Nanobody substitutions against an Aerococcus enoyl-CoA hydratase

Target, enoyl-CoA hydratase from Aerococcus: MEEKQNQKRRFQVGDTFSTTESFRERDIMLYMGVTDDHNPLYLPGREGAQIPPIALIGAVTRTVSGQFPGPNSDLVELNFTINNPIYHHVTLTFHFEILRVDELKGYLTIHVITNNETTGEKNVMDAMITVLPQYMDH

Starting nanobody, numbered sequentially along the chain: QVQLQESGGGLVQAGGSLRLSCAASAALSEFVHMGWYRQAPGKERAAAAAAFGNGRTFAADSVKGRFTISRDNAKNTVYLQMNSLKPEDTAVYYCAARSLSDPLKTYWGQGTQVTVSS

All structures and binding effects here are predictions from computer-generated interfaces, not measurements.

Design 1. The starting binder takes three substitutions: histidine 33 to arginine in CDR1, arginine 56 to asparagine in CDR2 and arginine 98 to lysine in CDR3. His33 hydrogen-bonds to target Glu97, and Arg98 forms a salt bridge with it. Arg56 pairs with target Asp126 and also touches Asn79, Thr81 and Met128. Together, the substitutions push predicted binding upward, making this the current lead. Arg33 and Lys98 both form salt bridges with Glu97, and Arg33 also reaches target Leu99 and His111, while Asn56 keeps only the hydrogen bond to Asn79. Extra positive charge at Glu97 may help, but no single substitution can be credited.

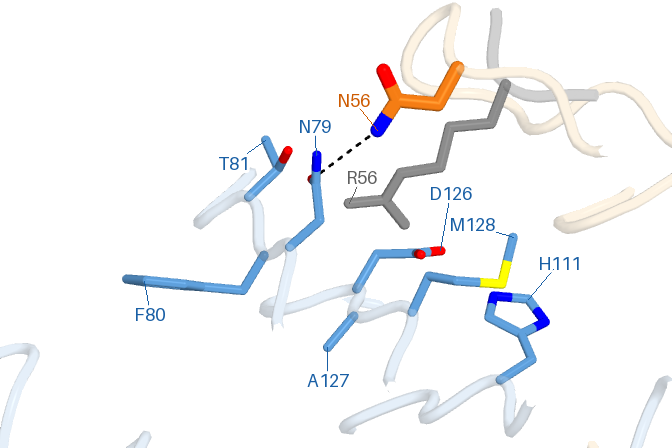
Arginine 56 to asparagine near target Asn79, Thr81, Asp126 and Met128, with the old side chain gray, the new one orange and target residues blue. Each close-up shows one of several predicted models, with close polar atoms joined by dashes; the text follows the consensus of the predictions, so the two can differ.

Design 2. The substitutions are valine 32 to serine, arginine 33 to histidine and proline 103 to lysine. Val32 rests against target Ile113 and Asn123, Arg33 pairs with Glu97, and Pro103, in CDR3, lies on His95. Swapping these in is expected to leave a much weaker binder than the current lead. No reliable bound arrangement emerges. The starting binder accommodates His33, so polar groups at the formerly nonpolar positions 32 and 103 are plausible, though unisolated, causes.

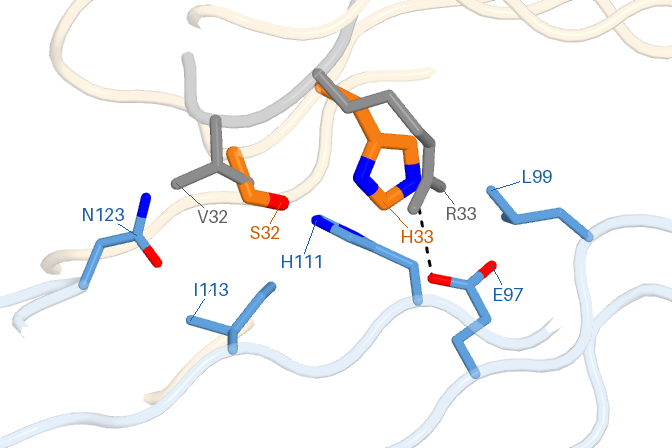
Arginine 33 to histidine and valine 32 to serine, with target Glu97, Leu99, His111, Ile113 and Asn123.

Design 3. Asparagine 54 and asparagine 56 in CDR2 and leucine 100 in CDR3 each go to tyrosine. The asparagines hydrogen-bond to target Thr81 and Asn79, respectively, and the leucine contacts target Lys122. Following these substitutions, predicted binding is sharply reduced. The model cannot place the binder with confidence. The added rings may crowd the interface, though their individual effects are unknown.

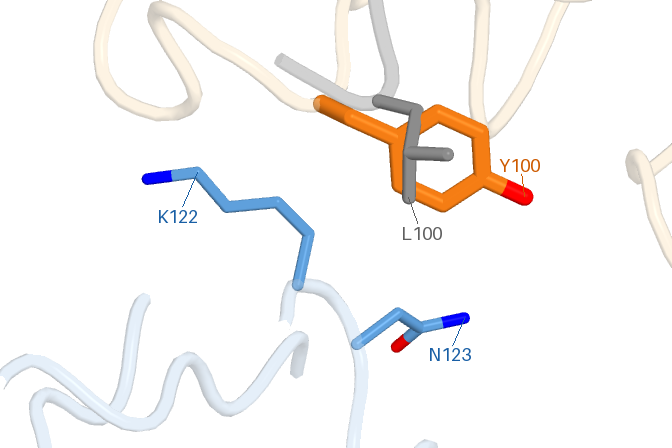
Leucine 100 to tyrosine beside target Lys122 and Asn123.

Design 4. Lysine 98 goes to leucine. Lys98 makes a salt bridge with target Glu97 and leans on Ile113. The binder is now predicted to bind far less readily, and its docking is uncertain. Leucine could suit Ile113 but cannot pair with a carboxylate, which suggests that the charge shared by lysine and arginine matters here.

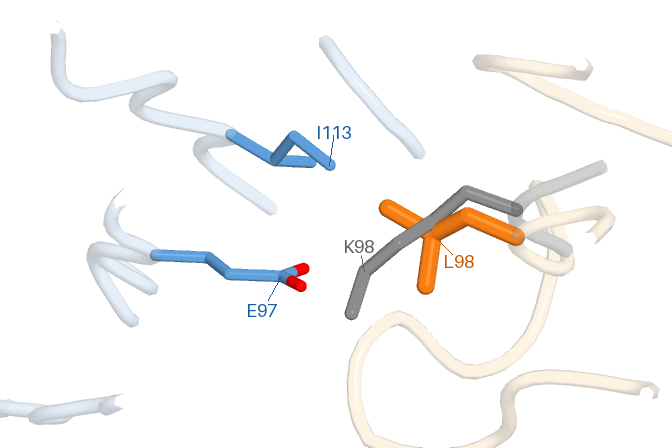
Lysine 98 to leucine beside target Glu97 and Ile113.

Design 5. Arginine 33 goes to leucine. Arg33 pairs with target Glu97, contacts Leu99 and both touches and hydrogen-bonds to His111. Against the current lead, the computed outcome is a large loss. No dependable complex forms in the model. Unlike arginine or histidine, leucine has no polar group to offer Glu97, a likely cause.

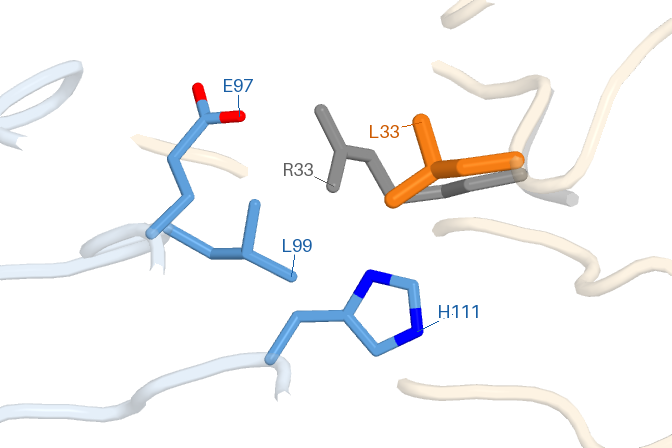
Arginine 33 to leucine with target Glu97, Leu99 and His111.

Design 6. Phenylalanine 52, in CDR2, goes to tyrosine. Phe52 sits against target His111 and Met128. In the prediction, this design badly underperforms the current lead, and its position on the target is unresolved. The only addition is a hydroxyl, which may lack room or be costly to bury.

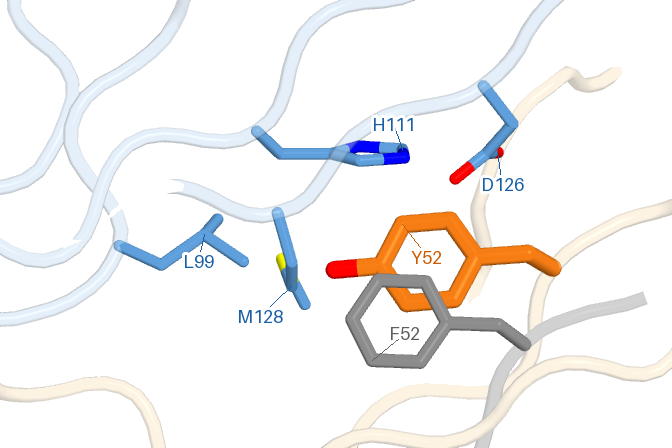
Phenylalanine 52 to tyrosine among target Leu99, His111, Asp126 and Met128.

Design 7. Proline 103 goes to valine. In the current lead, Pro103 touches only target His95. The substitution pushes predicted binding strongly upward, and this design becomes the current lead. Val103 contacts both His95 and Ile113, although binder Lys98 leaves Ile113 and Asn54 loses its hydrogen bond to target Thr81. A compact, branched hydrophobic group probably fits this strand surface well, and removing proline may also let CDR3 settle differently.

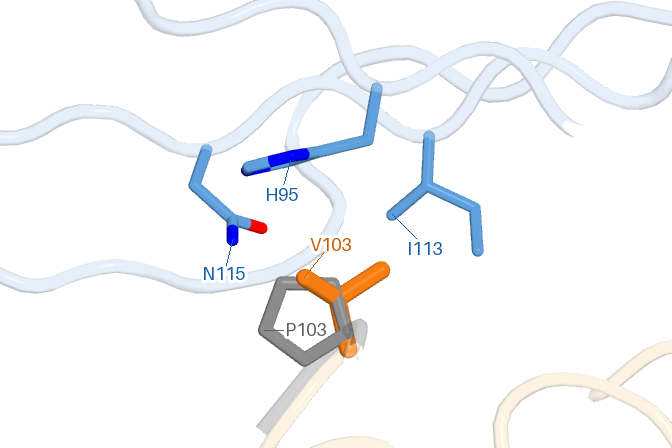
Proline 103 to valine with target His95, Ile113 and Asn115.

Design 8. Valine 103 goes to tyrosine. Val103 nestles against target His95 and Ile113. Swapping in tyrosine is expected to give a far weaker binder. No trustworthy placement is found. The site probably has space for proline or valine but not for a long aromatic side chain.

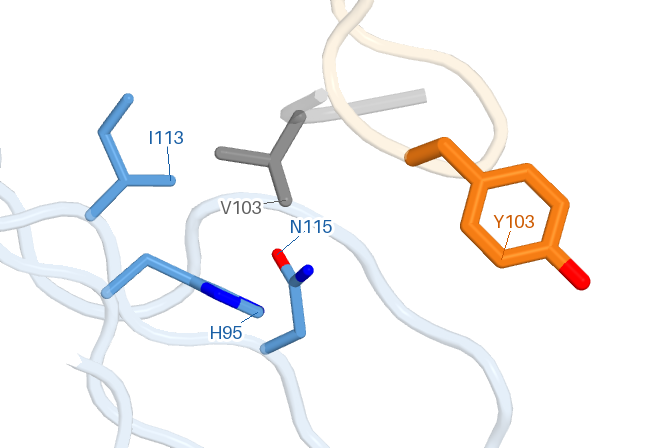
Valine 103 to tyrosine with target His95, Ile113 and Asn115.

Design 9. Valine 32 goes to tyrosine. Val32 contacts target Ile113 and Asn123. Following the substitution, modelled binding drops steeply, with no convincing bound structure. Excess bulk is a likely reason, as on the other side of Ile113.

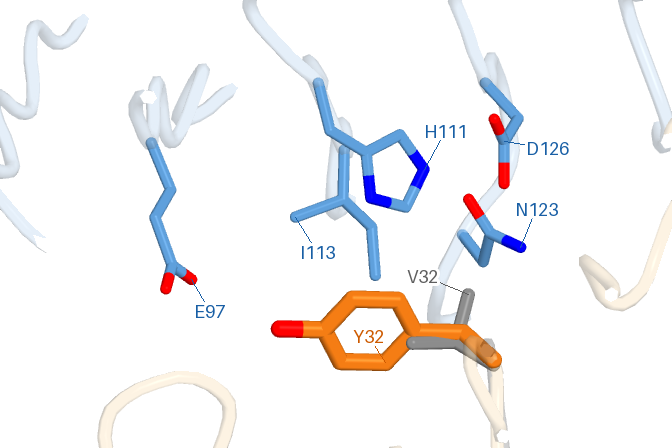
Valine 32 to tyrosine near target Glu97, His111, Ile113, Asn123 and Asp126.

Design 10. Phenylalanine 58, in CDR2, goes to tryptophan. In the current lead, Phe58 lies across target Thr109 and Met128. The binder is now predicted to bind more readily, and it takes over as the current lead. Trp58 keeps the same partners. Elsewhere, binder Glu44 gains a hydrogen bond to the backbone of target Val13, and binder Asn54 gains one to Asn83. The broader ring may cover the methionine better or slightly shift the whole binder.

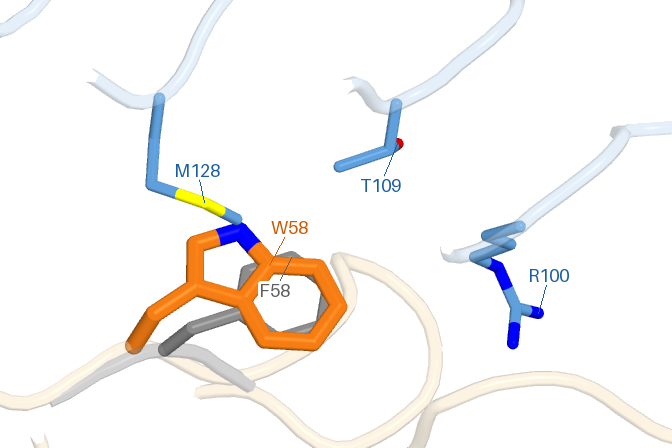
Phenylalanine 58 to tryptophan with target Arg100, Thr109 and Met128.

Design 11. Phenylalanine 52 goes to leucine. Phe52 still contacts target His111 and Met128. The predicted outcome is roughly a wash, so the current lead stays. Leu52 only grazes His111, Asp126 and Met128. Binder Lys43 gains a salt bridge with target Glu103, while binder Asn54 loses its bond to Asn83. Aromaticity appears dispensable here, although the new salt bridge could be offsetting looser packing.

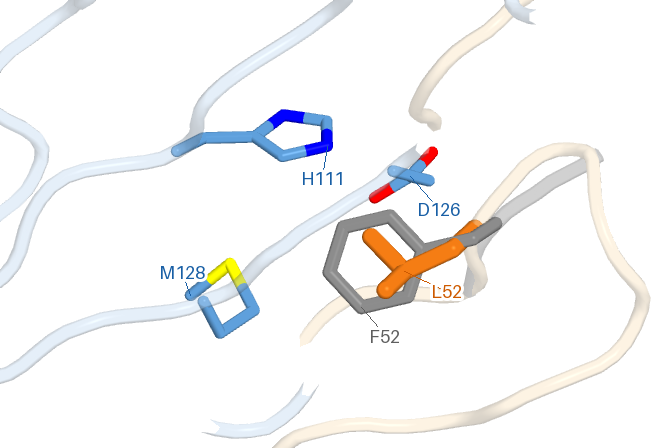
Phenylalanine 52 to leucine with target His111, Asp126 and Met128.

Design 12. Arginine 33 goes to alanine. Arg33 still engages target Glu97, Leu99 and His111. This design is computed to fall far short of the current lead and has no well-defined binding mode. With both leucine and alanine faring poorly, the missing polar interaction is a likelier explanation than size alone.

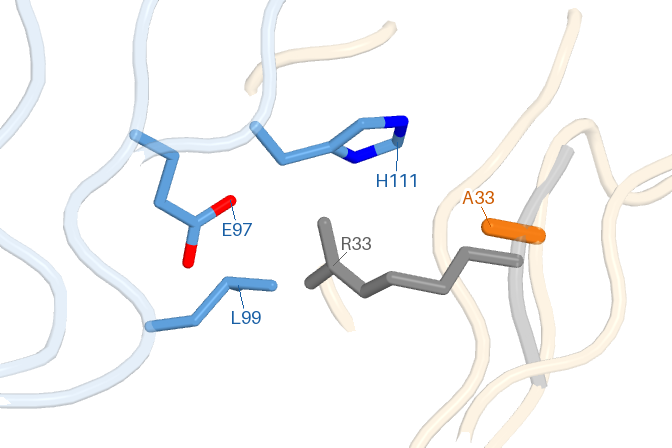
Arginine 33 to alanine with target Glu97, Leu99 and His111.

Design 13. The substitutions are arginine 33 to glutamate, asparagine 54 to serine and asparagine 56 to tyrosine. Arg33 pairs with target Glu97, while Asn54 and Asn56 now hydrogen-bond to target Asn83 and Thr81, respectively. The combination pushes predicted binding far downward. The model settles on no reliable complex. Repulsion between binder Glu33 and target Glu97 is plausible, but the CDR2 substitutions may contribute.

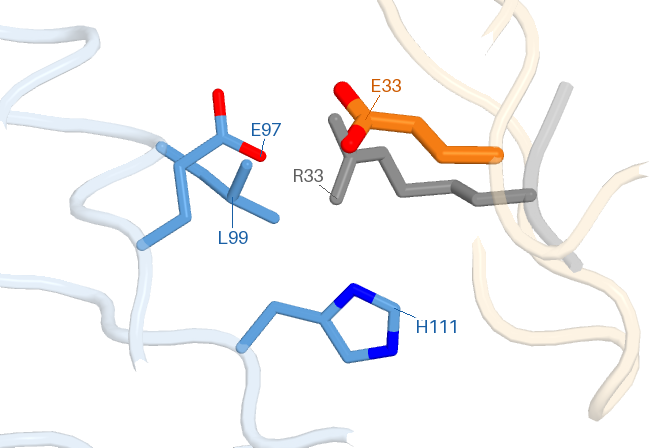
Arginine 33 to glutamate with target Glu97, Leu99 and His111.

Design 14. Phenylalanine 52 goes to glycine, removing the side chain that meets target His111 and Met128. Swapping in glycine is expected to leave a much weaker binder. Gly52 makes no lasting contact, and binder framework residues Tyr37 and Glu44 lose their hold on target Val13. Since leucine is tolerated, the position seems to need some nonpolar bulk, perhaps to keep the binder seated.

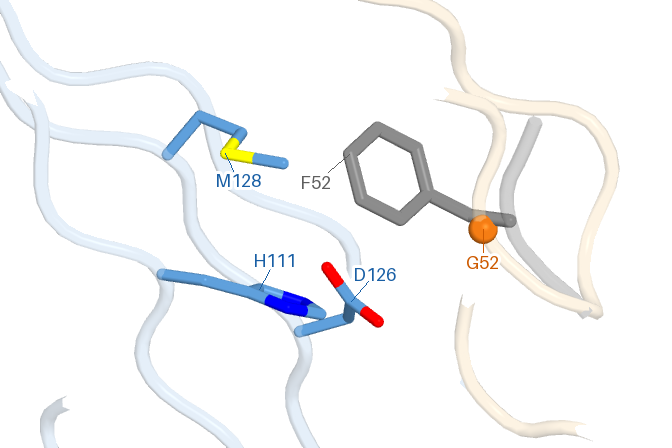
Phenylalanine 52 to glycine with target His111, Asp126 and Met128.

Design 15. The substitutions are phenylalanine 52 to tryptophan and, in CDR3, serine 101 to asparagine and valine 103 to leucine. Phe52 contacts target His111 and Met128, Ser101 brushes Lys122, and Val103 contacts His95 and Ile113. Following these substitutions, predicted binding is greatly reduced, and the bound orientation is uncertain. Each side chain grows, so crowding is plausible, but it cannot be assigned to one site.

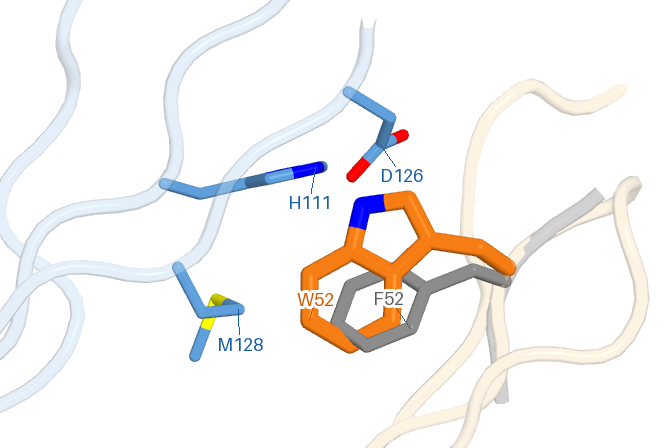
Phenylalanine 52 to tryptophan, laid onto the earlier design's pose, with target His111, Asp126 and Met128.

Design 10 is the best overall, with a confidently modelled interface and predicted binding far above the start. It carries Arg33, Asn56, Trp58, Lys98 and Val103.

Its sequence: QVQLQESGGGLVQAGGSLRLSCAASAALSEFVRMGWYRQAPGKERAAAAAAFGNGNTWAADSVKGRFTISRDNAKNTVYLQMNSLKPEDTAVYYCAAKSLSDVLKTYWGQGTQVTVSS

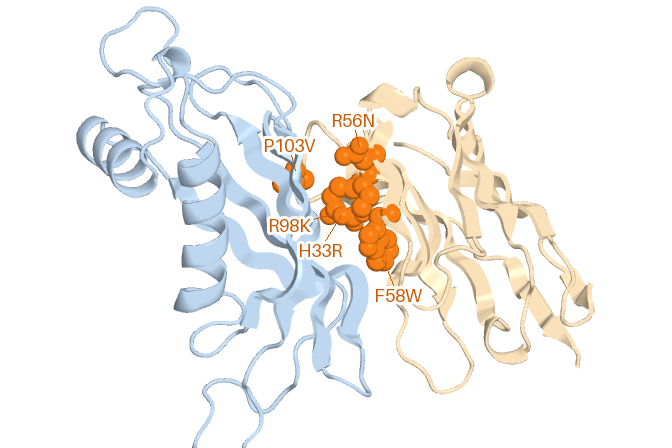
The final complex, with the target pale blue, the binder pale orange and side chains that differ from the start as orange spheres.

The predictions favor a binder that meets target Glu97 with positive side chains at positions 33 and 98, and flanks target Ile113 with compact hydrophobic ones, valine at both 32 and 103. Around target Met128, they favor tryptophan at binder position 58 and a medium-sized nonpolar residue, phenylalanine or leucine, at 52. Supporting contacts, not tested individually, come from binder Asn54 and Asn56 on target Asn83 and Thr81, binder Leu100 on target Lys122, and the framework on target Val13, Leu99 and Arg100. The predictions argue against nonpolar replacements at 33 or 98, tyrosine at 32, 52 or 103, and glycine at 52.